Biochemist: The target is a carrier domain-containing protein from Bacillota: MQEIKEIKNEIRSYMKENFLFGYKDDELLDDTSFLEIGVLDSTGIMELVAFLEREFKISVLDEEIIQENLDSIDLISDYLLKKLA

The starting antibody Fv is: VH: DVQLQESGPSLVKPSQTLSLTCSVTGDSISSHDYSWIRKFPGNRLEYMGYVDDDGDTYYNPSLKSRISITRDTSKNQYYLDLNSVTTEDTATYYCANGRLFYWGQGTLVTVSA VL: DIVLTQSPATLSVTPGNSVSLSCRASQSVSVFLHWYQQKSHESPRLLIKYIKVRESGIPSRFRGRGRGTRFRLSINSVETEDFGMYFCQQGYSDNKTFGGGTKLEIK

In silico complex, binder last:
């Protein structure tokens, strides 16, 4: 598997394990808005940020904690590529 | 922490099938991709393929007619079968995770008459 | 397949001196370029992931840099424990590939 797809799968697994209680289907698409389906609140966003910082060894700045960077698997992966470059 | 360990025979005769097992601890193999890699004498590394979290596979085109990667999620193990081996398949075989960040210790397989 | 060409094939160095190892890709691999060390009778050990990110426990004398198709691994003030093989690897494509390796040996 291409590594970008592995990264997306890792983010998806994290979201399912930590925010999607008892649900096992694959309804979490790469472009699904986390806010629209109600899986993230302010505490959940900070947990997601901590996961990204730990997993990818990046620093997420306060001004980068925005929907345009974090509201879907696709947006997070795009954000990660920019931080890693 | 993910740990991987290869097991299987160290000697295989030409034309037979090379069969190896990778045992995984610290992660469920149904959650991520898992890979096989081999290293030939002379230090050349070759990626062999993967089984993904859905159980689908990818194989290096140079091996596609001879390779099979399977898994048993209840045992948290995945397997390599390489058919019709020759002495050119003599190598150290490694299992690793999908991104190749965690590797087993490797097992030398010699193909000899 | 994406071909990774490592140079030099062998690099002889006196401990304390610094070295730089080259990896060139036949096409862009984005950020998906990683460096491994492999000592005799050991498994490959991840040193640097995503071009420049040191893995936990890797000394700061190891540094990665590059972009696109040209990448380098620097080892500042080589120590005796650093001798061995070094490989670059790309994860951009499904068929991951490795460079041919650079052997770092004592001068």
């Amino acid at each position: 598997m291409q590594e970008i797809k592995e990264i997306k799968n890792e983010i998806r697994s994290y979201m399912k394990e930590n925010f999607l209680f008892g649900y096992k289907d694959d309804e979490l698409l790469d472009d699904t808005s986390f806010l629209e389906i109600g899986v993230l609140d302010s505490t959940g966003i900070m947990e997601l940020v901590a996961f990204l910082e730990r997993e990818f060894k990046i620093s997420v700045l306060d001004e980068e904690i925005i929907q345009e960077n974090l509201d879907s698997i696709d947006l997070i992966s795009d954000y990660l590529l920019k931080k890693l470059a | 922490d993910v740990q991987l360990q290869e097991s299987g025979p160290s000697l295989v005769k030409p034309s037979q099938t090379l069969s190896l097992t990778c045992s995984v601890t610290g992660d469920s193999i149904s959650s991520h991709d898992y890979s096989w890699i081999r290293k030939f004498p002379g230090n050349r590394l070759e990626y062999m393929g993967y089984v993904d979290d859905d159980g689908d596979t990818y194989y290096n085109p140079s091996l596609k007619s001879r390779i099979s990667i399977t898994r048993d999620t209840s045992k948290n193990q995945y397997y390599l079968d390489l058919n019709s081996v020759t002495t050119e398949d003599t190598a150290t075989y490694y299992c690793a995770n999908g991104r190749l960040f965690y590797w087993g210790q490797g097992t030398l397989v010699t193909v000899s008459a | 397949d994406i071909v990774l060409t490592q140079s030099p094939a062998t690099l002889s160095v006196t401990p304390g001196n610094s070295v730089s190892l080259s990896c060139r890709a036949s096409q862009s691999v984005s950020v998906f370029l990683h460096w491994y060390q492999q000592k005799s009778h050991e498994s490959p050990r991840l040193l640097i992931k995503y071009i420049k990110v040191r893995e936990s426990g890797i000394p700061s004398r190891f540094r990665g840099r590059g972009r696109g198709t040209r990448f380098r691994l620097s080892i500042n003030s080589v120590e005796t424990e650093d001798f061995g093989m070094y490989f670059c690897q790309q994860g951009y494509s499904d068929n991951k590939t490795f460079g041919g390796g650079t052997k770092l040996e004592i001068k």

Structural biologist: Every structure and binding effect we discuss is computed, not measured.

Biochemist: Numbering sequentially along each chain, what does VL Y50F/G91S do?

Structural biologist: VL Y50 rests against target I7, F56 and L84, and VL G91 shares a backbone hydrogen bond with target E3. The pair ranks worse than the start. No reliable pose emerges, so either the lost hydroxyl or the added side chain could be responsible.

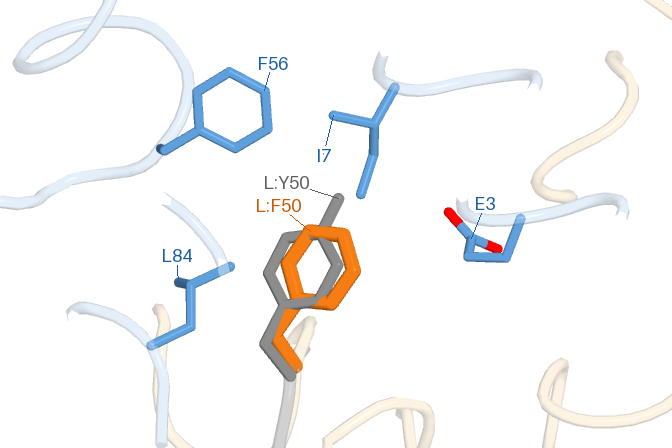
VL Y50F near target E3, I7, F56 and L84, with the old side chain gray, the new orange and target residues blue. The close-ups each come from a single predicted structure, whose polar contacts are dashed; the discussion ignores those that don't recur across predictions.

Biochemist: What about VH D33E/Y50K?

Structural biologist: Both original residues touch target M1, and VH D33 also meets the like-charged target E6. Predicted binding is far weaker, and the placement is uncertain. Keeping an acid near E6 while losing an aromatic ring may be costly.

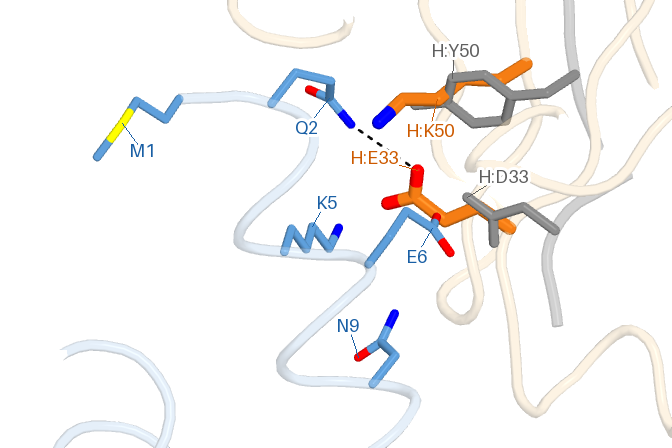
VH D33E/Y50K beside target M1, Q2, K5, E6 and N9.

Biochemist: And VL S30D/F32L?

Structural biologist: VL S30 has no lasting target contact, while VL F32 lies against target E3, I4 and L81. This ranks better and becomes the working design. The aspartate finds no steady partner, the leucine meets target M1, E3 and I4, and target Q2 gains hydrogen bonds from VL K96 and the VH G98 backbone. The target's N-terminus may sit better, but neither replacement can be credited alone.

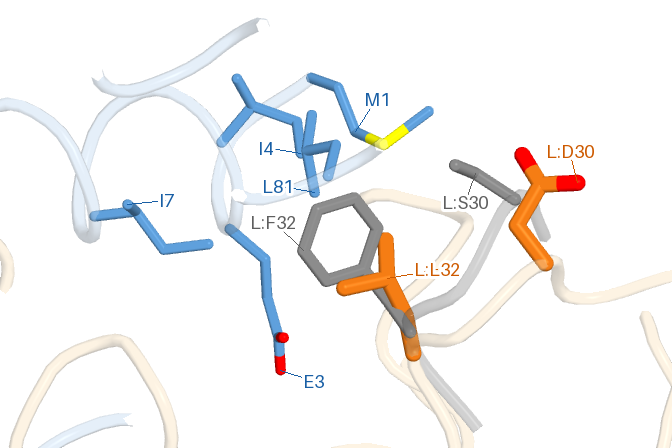
VL S30D/F32L with target M1, E3, I4, I7 and L81.

Biochemist: How does VL H34N/G91N fare on that background?

Structural biologist: VL H34 leans on target E3 and hydrogen-bonds to it, while VL G91 now only grazes target M1 and E3. The variant is much less likely to bind, by the model. There is no dependable structure, but the shorter asparagine at 34 might miss E3, or the one at 91 might crowd it.

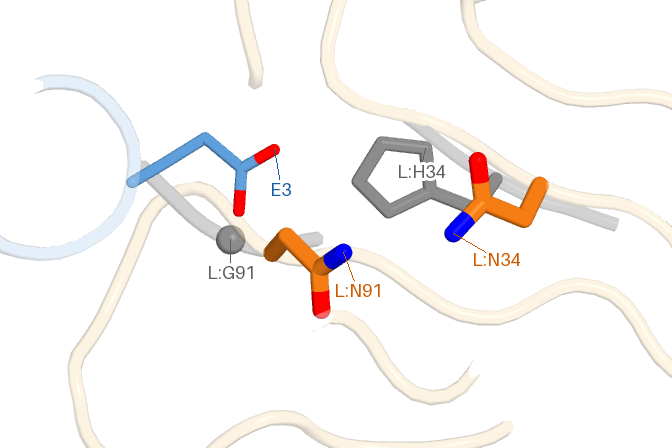
VL H34N/G91N around target E3.

Biochemist: What happens with VH H32N and VL H34R?

Structural biologist: VH H32 touches target E6 and N9 and hydrogen-bonds to target S13, while VL H34 holds target E3. The combination is predicted to be severely damaging, and its geometry is unresolved. Arginine complements glutamate in charge but may be too long here, and the VH replacement could also contribute.

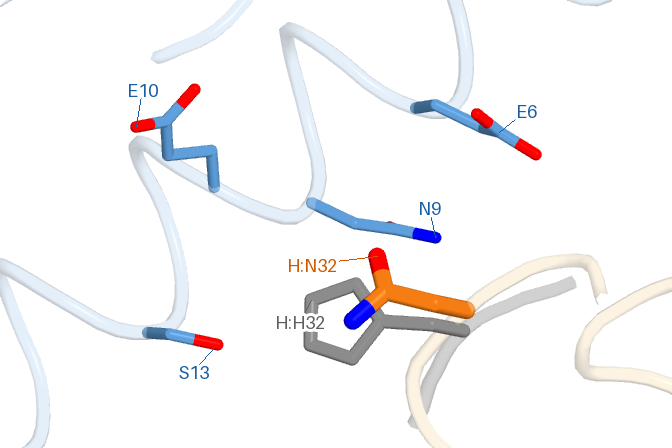
VH H32N near target E6, N9, E10 and S13.

Biochemist: What does the round with VH D52G/D53W show?

Structural biologist: Both aspartates form salt bridges with target K5. Replacing them ranks worse. The tryptophan reaches target N9 and R12, the glycine has no stable contact, and VH D33 loses its bonds to target Q2 and K5. VH R99 gains a salt bridge to target E55, but the gains apparently cannot offset stripping K5 of acidic partners.

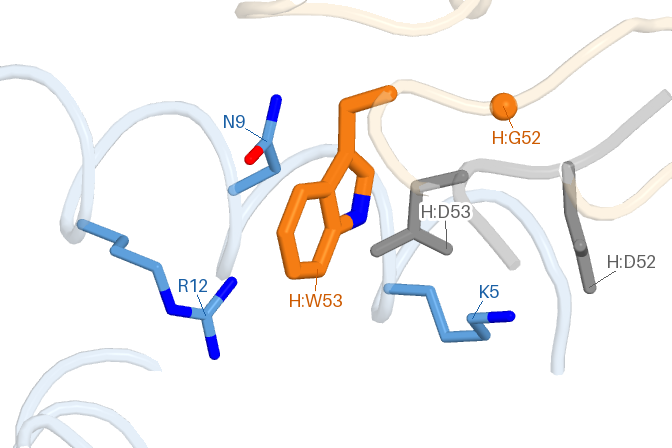
VH D52G/D53W with target K5, N9 and R12.

Biochemist: And VL V31K/H34R?

Structural biologist: VL V31 sits against target L84 and A85, and VL H34 bonds to target E3. Predicted binding is much weaker, with no trustworthy pose. H34R has now appeared in two poor pairs, which makes it suspect, though lysine may also be ill suited to that nonpolar patch.

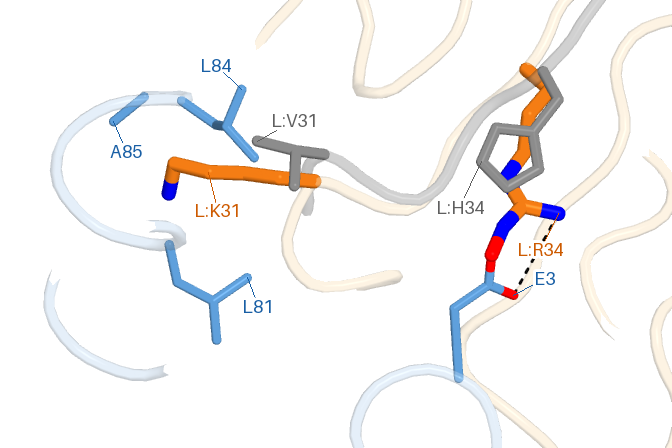
VL V31K/H34R beside target E3, L81, L84 and A85.

Biochemist: What about VL R54K alone?

Structural biologist: The arginine only brushes target K57. The ranking is essentially unchanged, so the working design stays. Lysine makes the same marginal contact, suggesting that this side chain contributes little.

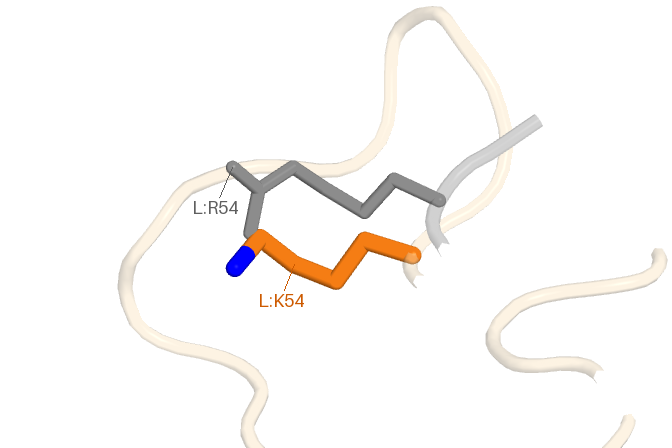
VL R54K, with no target residue near enough to draw.

Biochemist: How does VH Y50R compare?

Structural biologist: The tyrosine now lies against target Q2. Its replacement is predicted to be damaging. Arginine keeps that contact and adds a hydrogen bond, and some contacts appear elsewhere, but VH G98 and VL D94 lose their hydrogen bonds to Q2. The new bond seems to come at the expense of a better network.

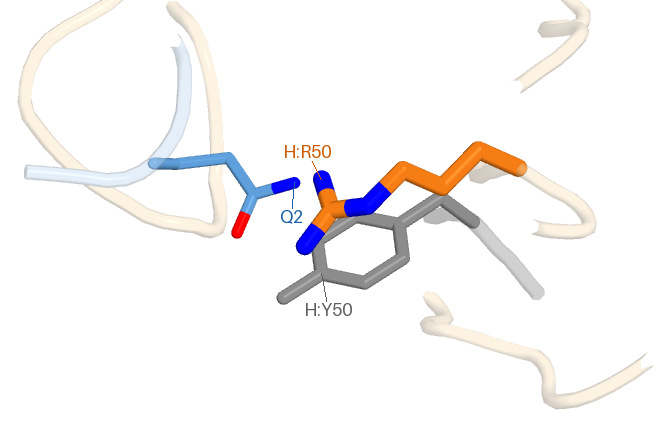
VH Y50R next to target Q2.

Biochemist: What does VH D33A do?

Structural biologist: The aspartate hydrogen-bonds to target Q2 and forms a salt bridge with target K5, while lying against the acidic target E6, which its backbone also bonds. Alanine ranks far better and enters the working design. It still touches Q2 and E6 and keeps the backbone bond, while VH D54 picks up a salt bridge to K5. Relieving repulsion with E6 probably outweighs the lost side-chain bonds.

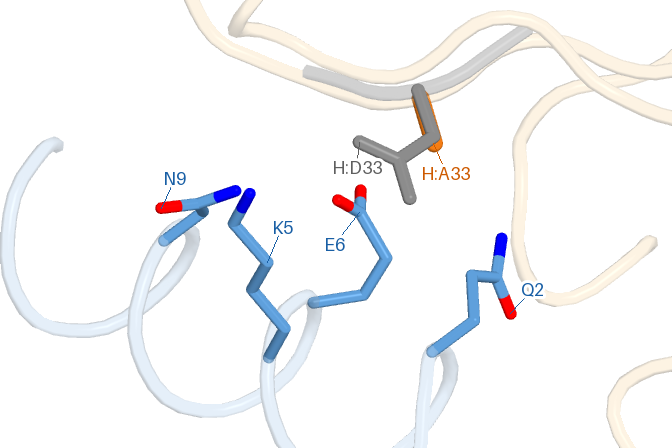
VH D33A among target Q2, K5, E6 and N9.

Biochemist: And VH S31K?

Structural biologist: The serine scarcely reaches target N9. Predicted binding stays about level, and the working design is unchanged. Lysine forms a salt bridge with target E17, while VH H32 trades its hydrogen bond to target S13 for one to target E6. The new bridge may gain little over leaving both charges in water.

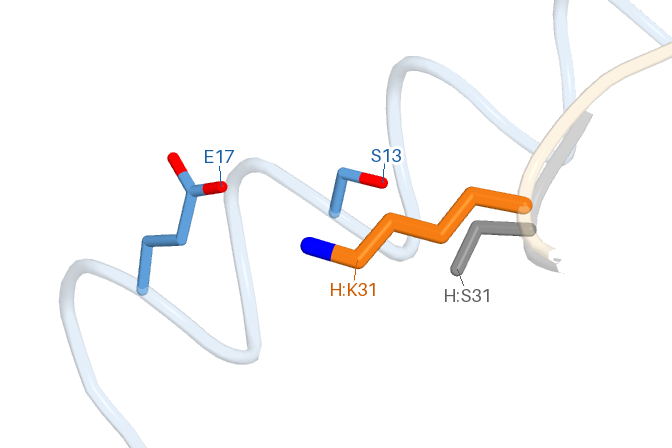
VH S31K near target S13 and E17.

Biochemist: What comes of VL Y50T/G91Q?

Structural biologist: VL Y50 covers target I7, F56 and L84, and VL G91 skims target E3. The pair ranks far worse, and the model cannot place it reliably. Threonine may cover too little of the hydrophobic patch, or glutamine may not fit where glycine does.

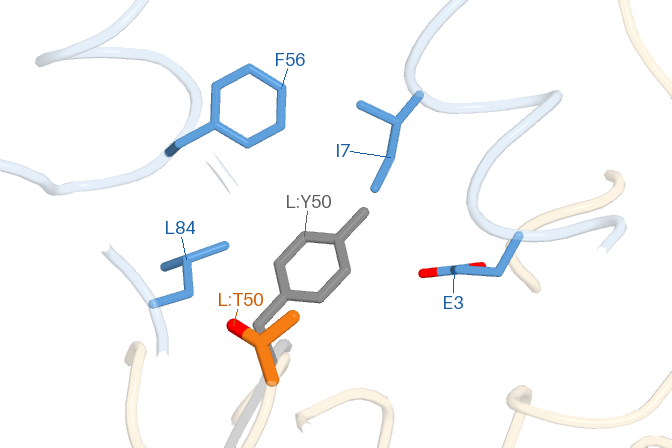
VL Y50T with target E3, I7, F56 and L84.

Biochemist: How about VH S31K/H32F?

Structural biologist: VH S31 grazes target N9, while VH H32 touches N9 and hydrogen-bonds to target S13. The pair is predicted to be advantageous, and both are carried forward. Lysine again pairs with target E17, and phenylalanine spreads across target E6, N9 and E10, although VL K49 loses a salt bridge to target E55. Since S31K alone is neutral, the larger ring lying along the helix probably makes the difference, perhaps with help from the lysine.

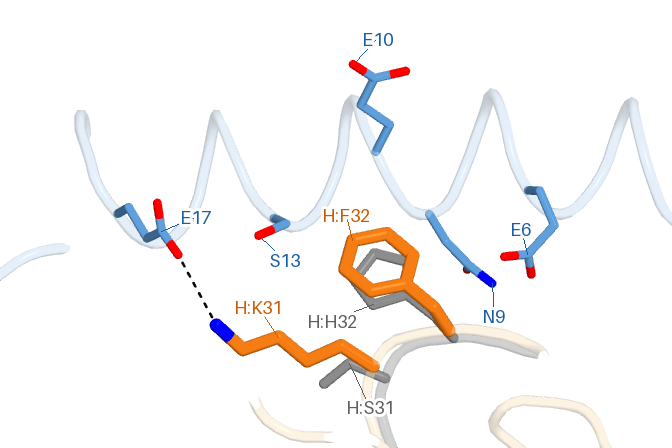
VH S31K/H32F along target E6, N9, E10, S13 and E17.

Biochemist: What about VH F32Y with VL R54D?

Structural biologist: VH F32 covers target E6, N9 and E10, and VL R54 just reaches target K57. The result ranks about the same and is not adopted. Tyrosine keeps the ring contacts and hydrogen-bonds to target S13, while the aspartate's backbone bonds to K57. These bonds may merely replace ones to water.

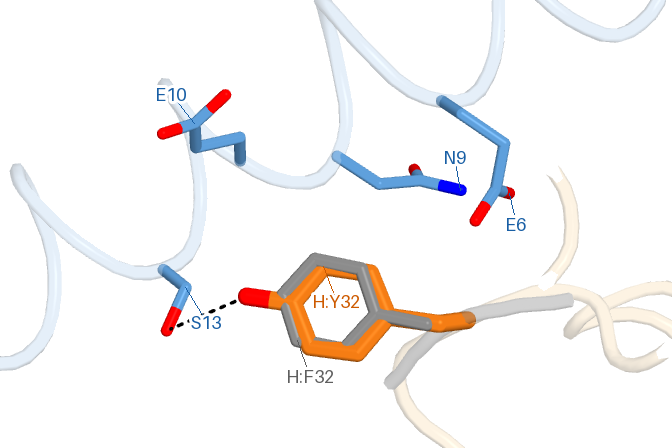
VH F32Y against target E6, N9, E10 and S13.

Biochemist: And VH F32Y with VL L32F?

Structural biologist: VH F32 lies on target E6, N9 and E10, while VL L32 now touches only target M1. Both replacements together are predicted to be tolerated, without gain, so neither is kept. Tyrosine again bonds to target S13, and the restored VL phenylalanine meets target M1, E3, I4 and L81. The contacts do not explain why the broader coverage brings nothing.

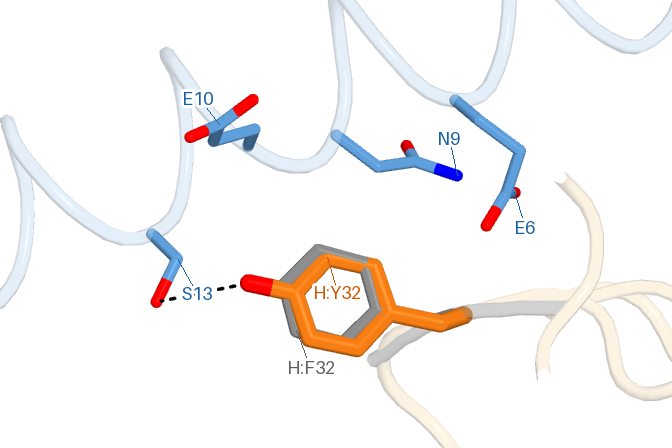
VH F32Y beside target E6, N9, E10 and S13.

Biochemist: What does the round pairing VH D54E with VL L32F give?

Structural biologist: VH D54 forms a salt bridge with target K5, and VL L32 rests on target M1. Predicted binding is about equal, and the working design stands. Glutamate preserves the bridge, phenylalanine again broadens its contacts, and VL K49 regains target E55. Either acid seems to serve at VH 54, and either hydrophobic residue at VL 32.

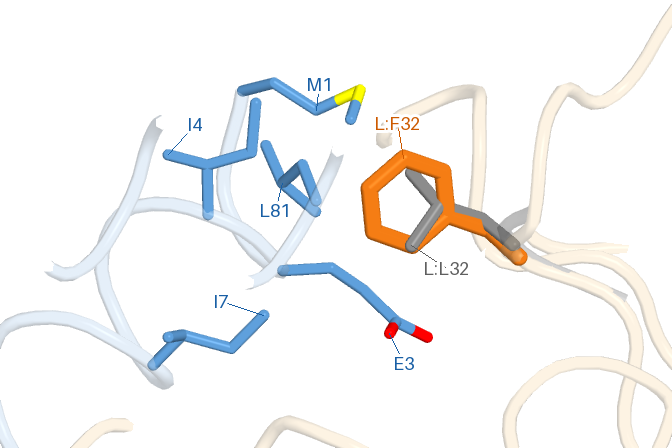
VL L32F with target M1, E3, I4, I7 and L81.

Biochemist: Which design ranks best overall?

Structural biologist: The one carrying VH S31K/H32F/A33 in place of the original S31, H32 and D33, together with VL S30D/F32L. It ranks far better than the start, and its interface is predicted with confidence: VH: DVQLQESGPSLVKPSQTLSLTCSVTGDSISKFAYSWIRKFPGNRLEYMGYVDDDGDTYYNPSLKSRISITRDTSKNQYYLDLNSVTTEDTATYYCANGRLFYWGQGTLVTVSA VL: DIVLTQSPATLSVTPGNSVSLSCRASQSVDVLLHWYQQKSHESPRLLIKYIKVRESGIPSRFRGRGRGTRFRLSINSVETEDFGMYFCQQGYSDNKTFGGGTKLEIK

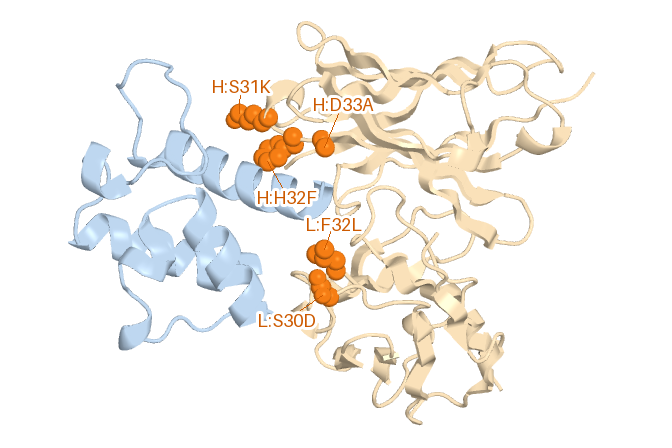
The whole final complex, with the target pale blue, the binder pale orange and side chains that differ from the start as orange spheres.

Biochemist: So what does this target want from a binder?

Structural biologist: Along its first helix, the predictions favor a small, uncharged residue at VH 33 beside target E6, an aromatic ring at VH 32, and acids at VH 52 to 54 around target K5. VH R99 pairs with target E10, though it is never varied, and lysine at VH 31 adds little alone.

At the target's N-terminus, they favor keeping VH Y50 against Q2, along with the hydrogen bonds from VH G98, VL D94 and VL K96. Leucine or phenylalanine at VL 32 can cover target M1.

They also favor retaining VL H34 at target E3, glycine at VL 91, VL Y50 over target I7, F56 and L84, and VL V31 against target L84 and A85, although those four are only ever replaced in pairs.

By the model, the things to avoid are an acid at VH 33, long basic side chains at VH 50 or probably VL 34, and giving up the acids around target K5 for bulk.